Biochemist: The target is a SpoVG family protein from Fusobacterium.

Target sequence: MKVTDIKIRLKDEKKVKAIVEVTLDNQLIIHGIRLVQTDKAFVITMPHFKGKGDKYLDLVHPANAGFRKYLTDEIVTKYQELVNKK

Starting minibinder: GPLDEVTESYKGASLTLRRYASGKVLSVYRMPDGEVKAPLEEFARPISRRTLRAMLRARMRRLRAFLDQ

This is the structural model for those sequences.
């Protein structure tokens, strides 16, 4: 499964840098992904609920860590291209 | 409007999956504390009611596990 399009809406915020729509295989658009800048790196967050402690329920999510990393890398690349061109 | 929807509830939470002719699927999570989130997915063509019910079962499994912890 491959990313075939990324749409980014920039945010003027310290941590949440963008709202992202990702298209997979030209077949599925996932809405509401957030690009978040942490102290050490950019991460993506899916729509989720936070439980007690460190528990989270992602509502739409990558099935494994490898795919999450792939999505993150694709989104970060597109974001950096966008902010460096404008 | 939506073509149809399917709903399941558990421990004061509910999940409704709503499909549209456009291929949109809205998943409305209503949590026991009143928090609501409704992620949106868009498929290239409408998914079947059978697929929608399968999606509900899979997502409810995760929601139940989350609430049971």
């Amino acid at each position: 499964m491959k990313v075939t399009d990324i749409k980014i809406r920039l945010k003027d915020e310290k941590k949440v840098k963008a709202i992202v729509e990702v298209t997979l295989d030209n077949q599925l658009i996932i809405h509401g992904i957030r690009l978040v800048q942490t102290d050490k790196a950019f991460v993506i967050t899916m729509p989720h609920f936070k439980g007690k402690g460190d528990k989270y329920l992602d509502l739409v999510h990558p099935a494994n860590a490898g795919f999450r990393k792939y999505l993150t890398d694709e989104i970060v690349t597109k974001y950096q291209e966008l902010v460096n061109k404008k | 409007g939506p073509l149809d929807e399917v709903t399941e509830s558990y421990k004061g939470a509910s999940l409704t999956l709503r499909r549209y002719a456009s291929g949109k699927v809205l998943s409305v999570y209503r949590m026991p504390d009143g928090e609501v989130k409704a992620p949106l997915e868009e498929f290239a063509r409408p998914i079947s009611r059978r697929t929608l019910r399968a999606m509900l079962r899979a997502r409810m499994r995760r929601l139940r596990a989350f609430l049971d912890q």

Structural biologist: Every structure and binding outcome here is predicted rather than measured.

Biochemist: What does the binder substitution p.Glu42Thr do?

Structural biologist: Predicted affinity increases, making this candidate the incumbent. Like glutamate, threonine in strand 5 pairs with the backbone of target Ile29 and hydrogen-bonds to target His31, though it stops packing against that histidine. Its branched side chain may steady the paired strand.

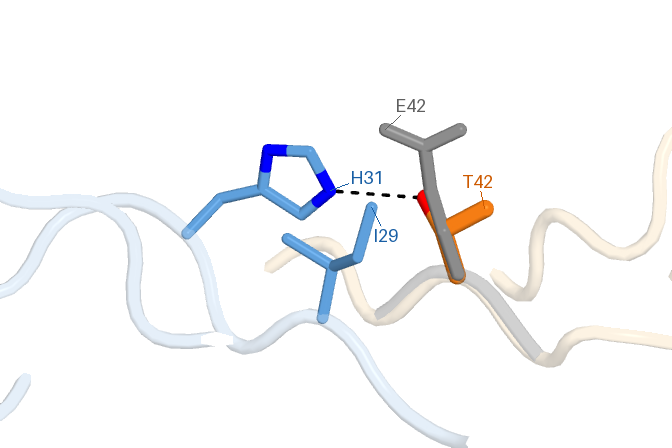
The p.Glu42Thr substitution, with the old side chain gray, the new one orange, and target Ile29 and His31 blue. These views use one predicted model apiece and draw its polar contacts as dashes; only those that persist from model to model count as bonds in the text.

Biochemist: And p.Glu41Val, next door?

Structural biologist: Predicted affinity is essentially unchanged, so the incumbent stays. The side chain trades contact with target Val60 for target Leu28, perhaps an even exchange of nonpolar neighbors.

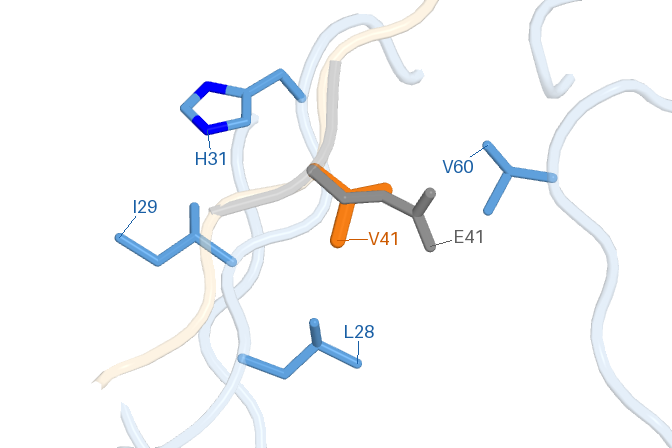
The p.Glu41Val substitution with target Leu28, Ile29, His31 and Val60.

Biochemist: What about p.Tyr29Met, p.Pro39Trp and p.Arg62Gln together?

Structural biologist: Predicted binding is far weaker. In the incumbent, Tyr29 lies against target Phe49 and Leu59, Pro39 against target Pro47, Leu59 and Val60, and Arg62 engages target Leu57, Asp58 and His61. The candidate cannot be placed reliably. Tryptophan might crowd proline's niche, but no substitution can be singled out.

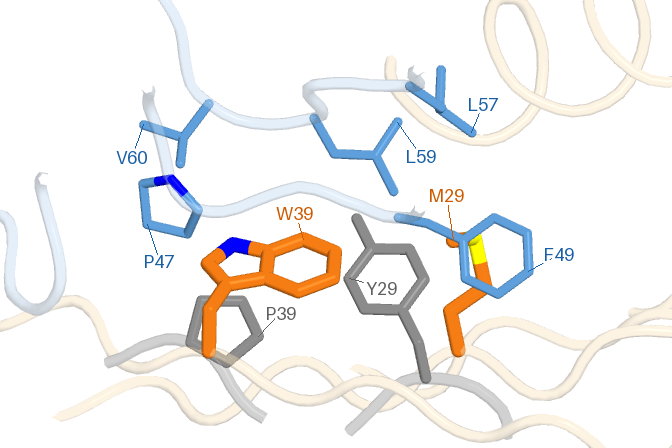
The p.Tyr29Met and p.Pro39Trp substitutions with target Pro47, Phe49, Leu57, Leu59 and Val60.

Biochemist: How do p.Glu35Trp, p.Leu40Thr and p.Arg62Leu fare?

Structural biologist: The combination is computed to be highly unfavorable. Beforehand, binder Glu35 touches target Phe49, binder Leu40 pairs with target His31, and binder Arg62 hydrogen-bonds to target Asp58's backbone, which a leucine side chain cannot do. No dependable binding geometry emerges, leaving the cause unresolved.

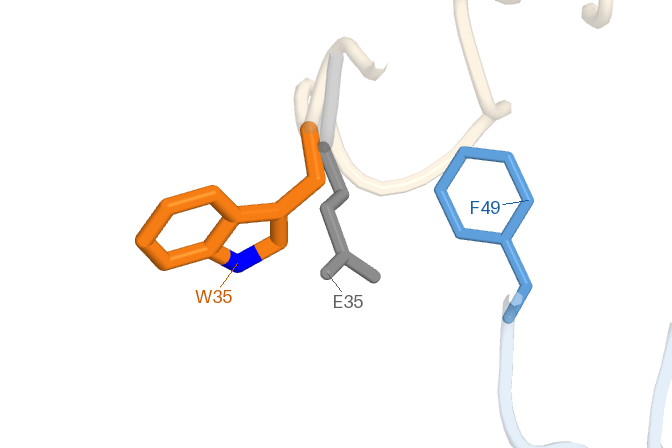
The p.Glu35Trp substitution with target Phe49, the variant overlaid on the earlier design's pose.

Biochemist: What happens with p.Lys37Asn?

Structural biologist: Predicted affinity is higher, and Asn37 joins Thr42 in the incumbent. This strand 4 residue still hydrogen-bonds to target His48's backbone and rests against target Phe49 and Leu59. The unchanged contacts don't explain the gain, though a shorter side chain may cost less to immobilize.

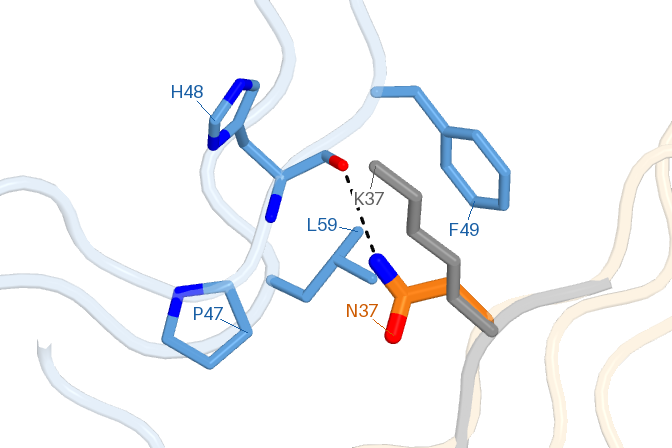
The p.Lys37Asn substitution with target Pro47, His48, Phe49 and Leu59.

Biochemist: And p.Leu40Met?

Structural biologist: It is expected to hurt, so leucine stays. Both residues pair with target His31 through the backbone and pack against it, so the contacts offer no explanation.

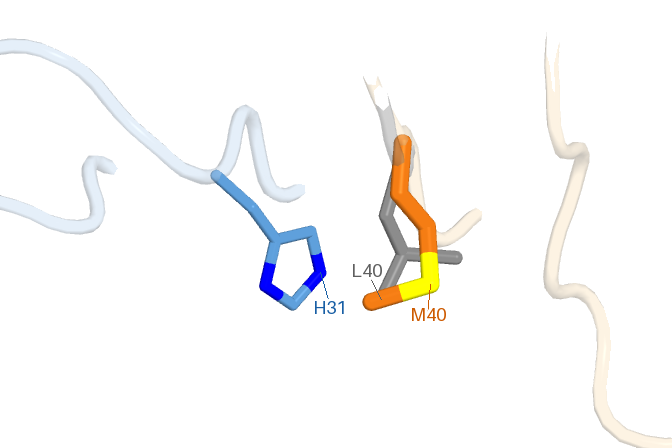
The p.Leu40Met substitution beside target His31.

Biochemist: What comes of combining p.Glu35Leu, p.Glu41Met and p.Gln69Thr?

Structural biologist: Predicted affinity decreases. Binder Leu35 only grazes target Phe49, and at the binder's tail Thr69 touches target Lys55 without glutamine's hydrogen bond. Binder Met41 reaches target Leu28 as well as Val60. The losses may outweigh that added packing, but the effects are not separable.

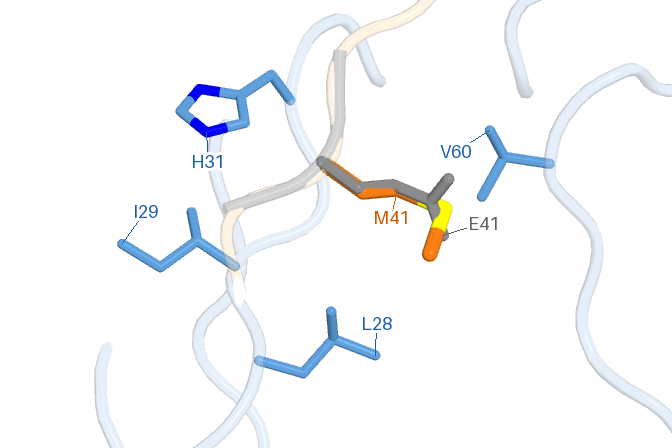
The p.Glu41Met substitution with target Leu28, Ile29, His31 and Val60.

Biochemist: How about p.Phe43Tyr?

Structural biologist: Predicted binding is weaker. Either ring in strand 5 lies against target Leu28. The added hydroxyl may be poorly accommodated beside that nonpolar side chain.

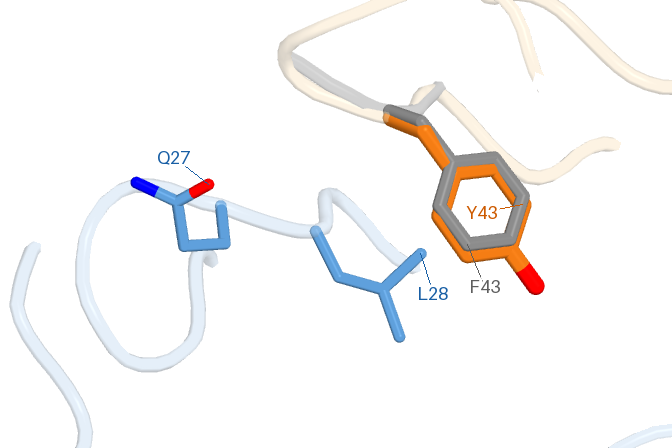
The p.Phe43Tyr substitution with target Gln27 and Leu28.

Biochemist: What does reversing a charge with p.Glu35Arg do?

Structural biologist: It is computed to be favorable and is carried forward. Arginine in strand 4 preserves the packing against target Phe49 and adds a hydrogen bond to target Lys50's backbone. Its long stem probably covers the ring while its tip donates a bond that glutamate cannot.

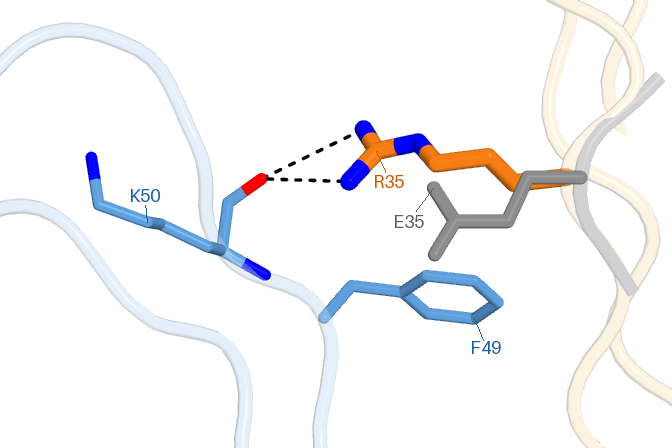
The p.Glu35Arg substitution with target Phe49 and Lys50.

Biochemist: And p.Asn37Glu with p.Pro39Ala and p.Leu40Met?

Structural biologist: Predicted affinity is lower. Binder Glu37 loses the bond to target His48 and contact with target Leu59, while binder Ala39 falls short of target Val60. Binder Met40 keeps leucine's contacts, and binder Tyr29 gains target Leu57. The losses plausibly matter, although methionine alone is also computed to be unfavorable.

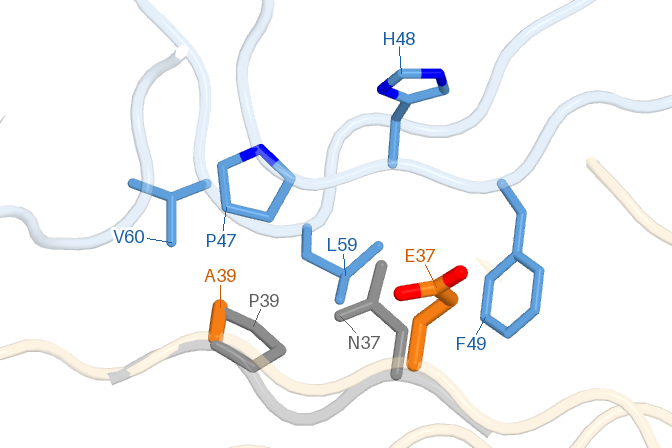
The p.Asn37Glu and p.Pro39Ala substitutions with target Pro47, His48, Phe49, Leu59 and Val60.

Biochemist: What about p.Asn37Ala, p.Glu41Val and p.Thr42Glu?

Structural biologist: Predicted affinity decreases sharply. Binder Ala37 retains target Phe49 but loses target His48 and Leu59. Binder Val41 merely brushes target Leu28 and Val60, where glutamate packs in the incumbent, and binder Pro39 loses Val60. Binder Glu42 keeps threonine's contacts but reverses an earlier predicted gain. Several penalties may add up.

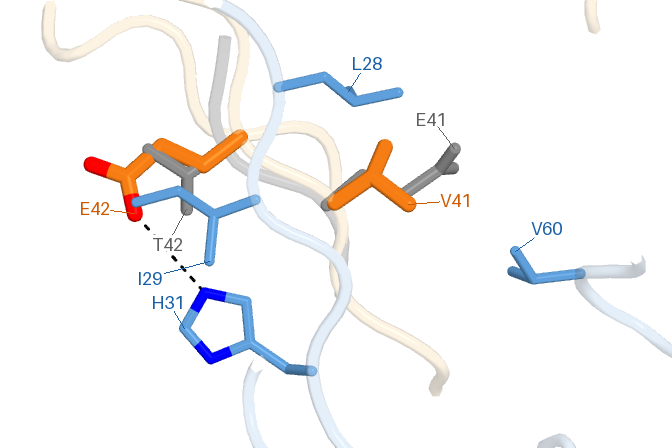
The p.Thr42Glu and p.Glu41Val substitutions with target Leu28, Ile29, His31 and Val60.

Biochemist: How does p.Arg35Thr compare with the incumbent?

Structural biologist: Its predicted binding is weaker. Threonine hardly reaches target Phe49 and gives up the bond to target Lys50's backbone, suggesting that this position needs length as well as a hydrogen-bond donor.

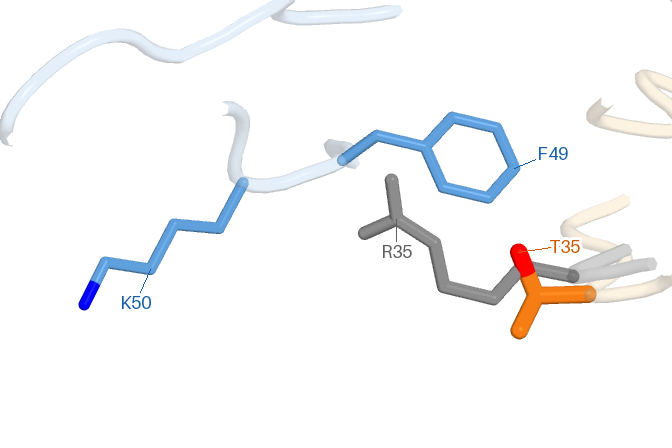
The p.Arg35Thr substitution with target Phe49 and Lys50.

Biochemist: And p.Arg62Glu, in the binder's helix?

Structural biologist: Predicted affinity holds about level, and the incumbent keeps arginine. Glutamate drops the packing against target Leu57 and His61 and the bond to target Asp58's backbone, yet still hydrogen-bonds to His61. The lost contacts may contribute little overall.

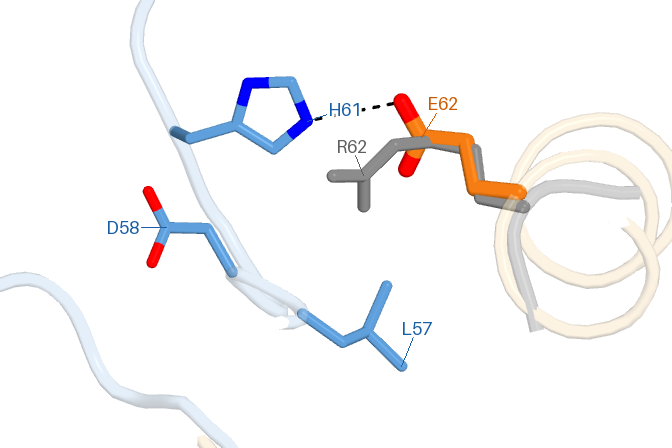
The p.Arg62Glu substitution with target Leu57, Asp58 and His61.

Biochemist: What does p.Leu40Phe do?

Structural biologist: It is expected to hurt badly. Phenylalanine still touches target His31, but their backbone hydrogen bond is absent. The bulky ring may pry the paired strands apart.

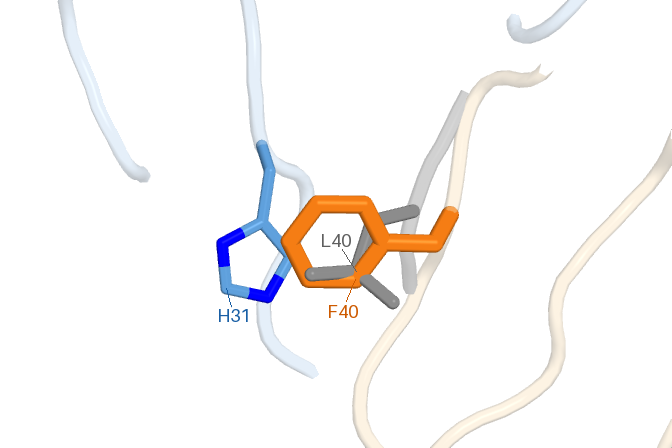
The p.Leu40Phe substitution beside target His31.

Biochemist: And p.Leu40Phe alongside p.Tyr29Ile and p.Arg35Val?

Structural biologist: Predicted affinity is far lower, with no trustworthy placement on the target. Shorter residues replace binder Tyr29 and Arg35, which cover target Phe49 in the incumbent. Phenylalanine could account for the drop by itself, so their contribution is uncertain.

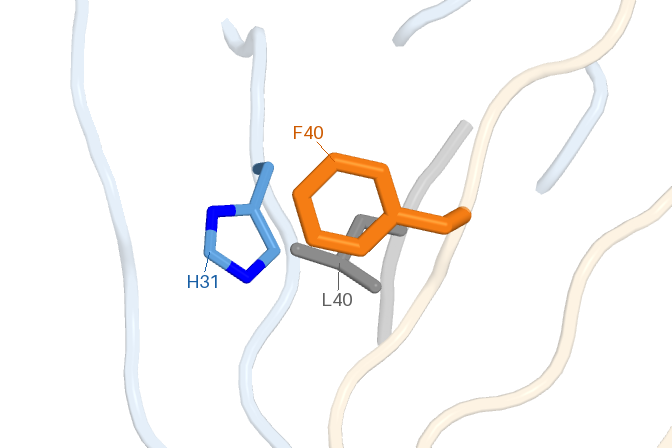
This candidate's p.Leu40Phe substitution beside target His31.

Biochemist: What happens with p.Ser9Thr, p.Leu40Met and p.Arg59Lys?

Structural biologist: Predicted binding is stronger, and all three enter the incumbent. In the binder's helix, Lys59 hydrogen-bonds to target Leu59's backbone, whereas arginine has no consistent partner. Binder position 9, in strand 1, makes no lasting target contact either way. Binder Met40 keeps leucine's contacts, binder Thr42 gains packing against target His31, and binder Glu41 loses target Leu28. Lysine's bond is a plausible contributor, but no candidate isolates it.

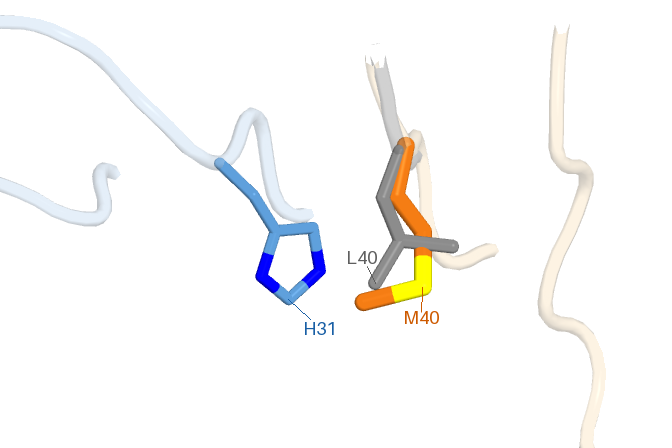
This candidate's p.Leu40Met substitution beside target His31.

Biochemist: What about p.Pro39Ala alone?

Structural biologist: Predicted affinity decreases. Alanine in this loop retains target Pro47 and Leu59 but loses Val60. Binder Tyr29 and Leu63 gain target Leu57, and binder Phe66 gains target Phe49, apparently without compensating. Proline probably both fills the niche and stiffens the loop.

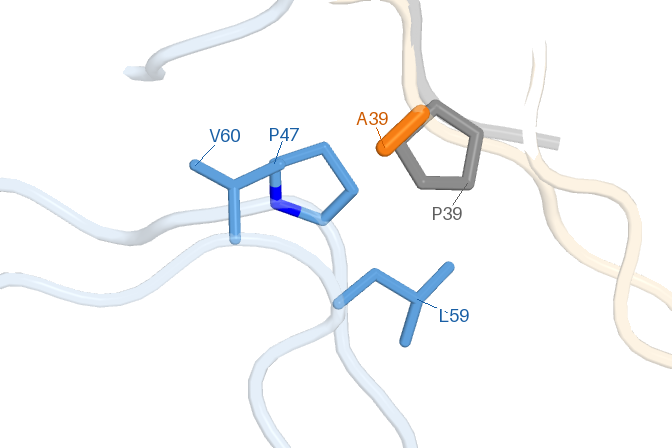
The p.Pro39Ala substitution with target Pro47, Leu59 and Val60.

Biochemist: And p.Phe43His?

Structural biologist: That is computed to be unfavorable. Histidine still meets target Leu28, but its polar ring probably suits leucine less well, echoing tyrosine. Elsewhere, binder Glu41 shifts from target Val60 to Leu28, binder Thr42 stops packing against target His31, and binder Lys59 loses its hydrogen bond.

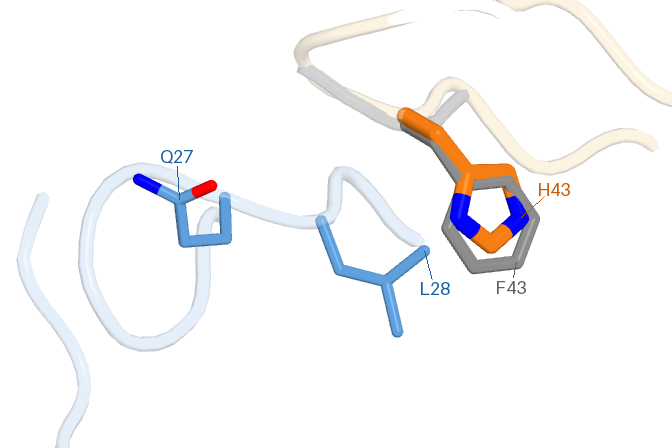
The p.Phe43His substitution with target Gln27 and Leu28.

Biochemist: Which design comes out best overall?

Structural biologist: The one carrying p.Ser9Thr, p.Glu35Arg, p.Lys37Asn, p.Leu40Met, p.Glu42Thr and p.Arg59Lys. Its predicted affinity is far higher than the starting design's, and its interface is modelled confidently.

Final sequence: GPLDEVTETYKGASLTLRRYASGKVLSVYRMPDGRVNAPMETFARPISRRTLRAMLRAKMRRLRAFLDQ

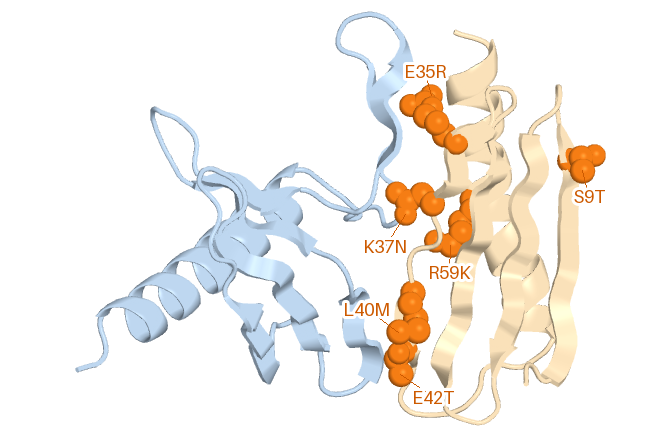
The whole final complex, with the target pale blue, the binder pale orange, and side chains differing from the start as orange spheres.

Biochemist: So what does this target want from a binder?

Structural biologist: The predictions favor backbone pairing of binder positions 40, 42 and 44 with target His31, Ile29 and Gln27. Along that binder stretch they prefer threonine at 42, phenylalanine over more polar rings at 43, and leucine or methionine at 40, though methionine appears in a gain only with other substitutions.

Around target Phe49, Leu59 and Val60, they favor a long hydrogen-bond donor at binder position 35, a compact amide at 37 and proline at 39. Binder Tyr29, Met31 and Phe66 add packing and Lys59 a hydrogen bond, though none is tested alone. Binder positions 41 and 62 tolerate valine and glutamate respectively. The predictions argue against phenylalanine at 40, shortening 35 or 39, and, less certainly, removing the donor at 37.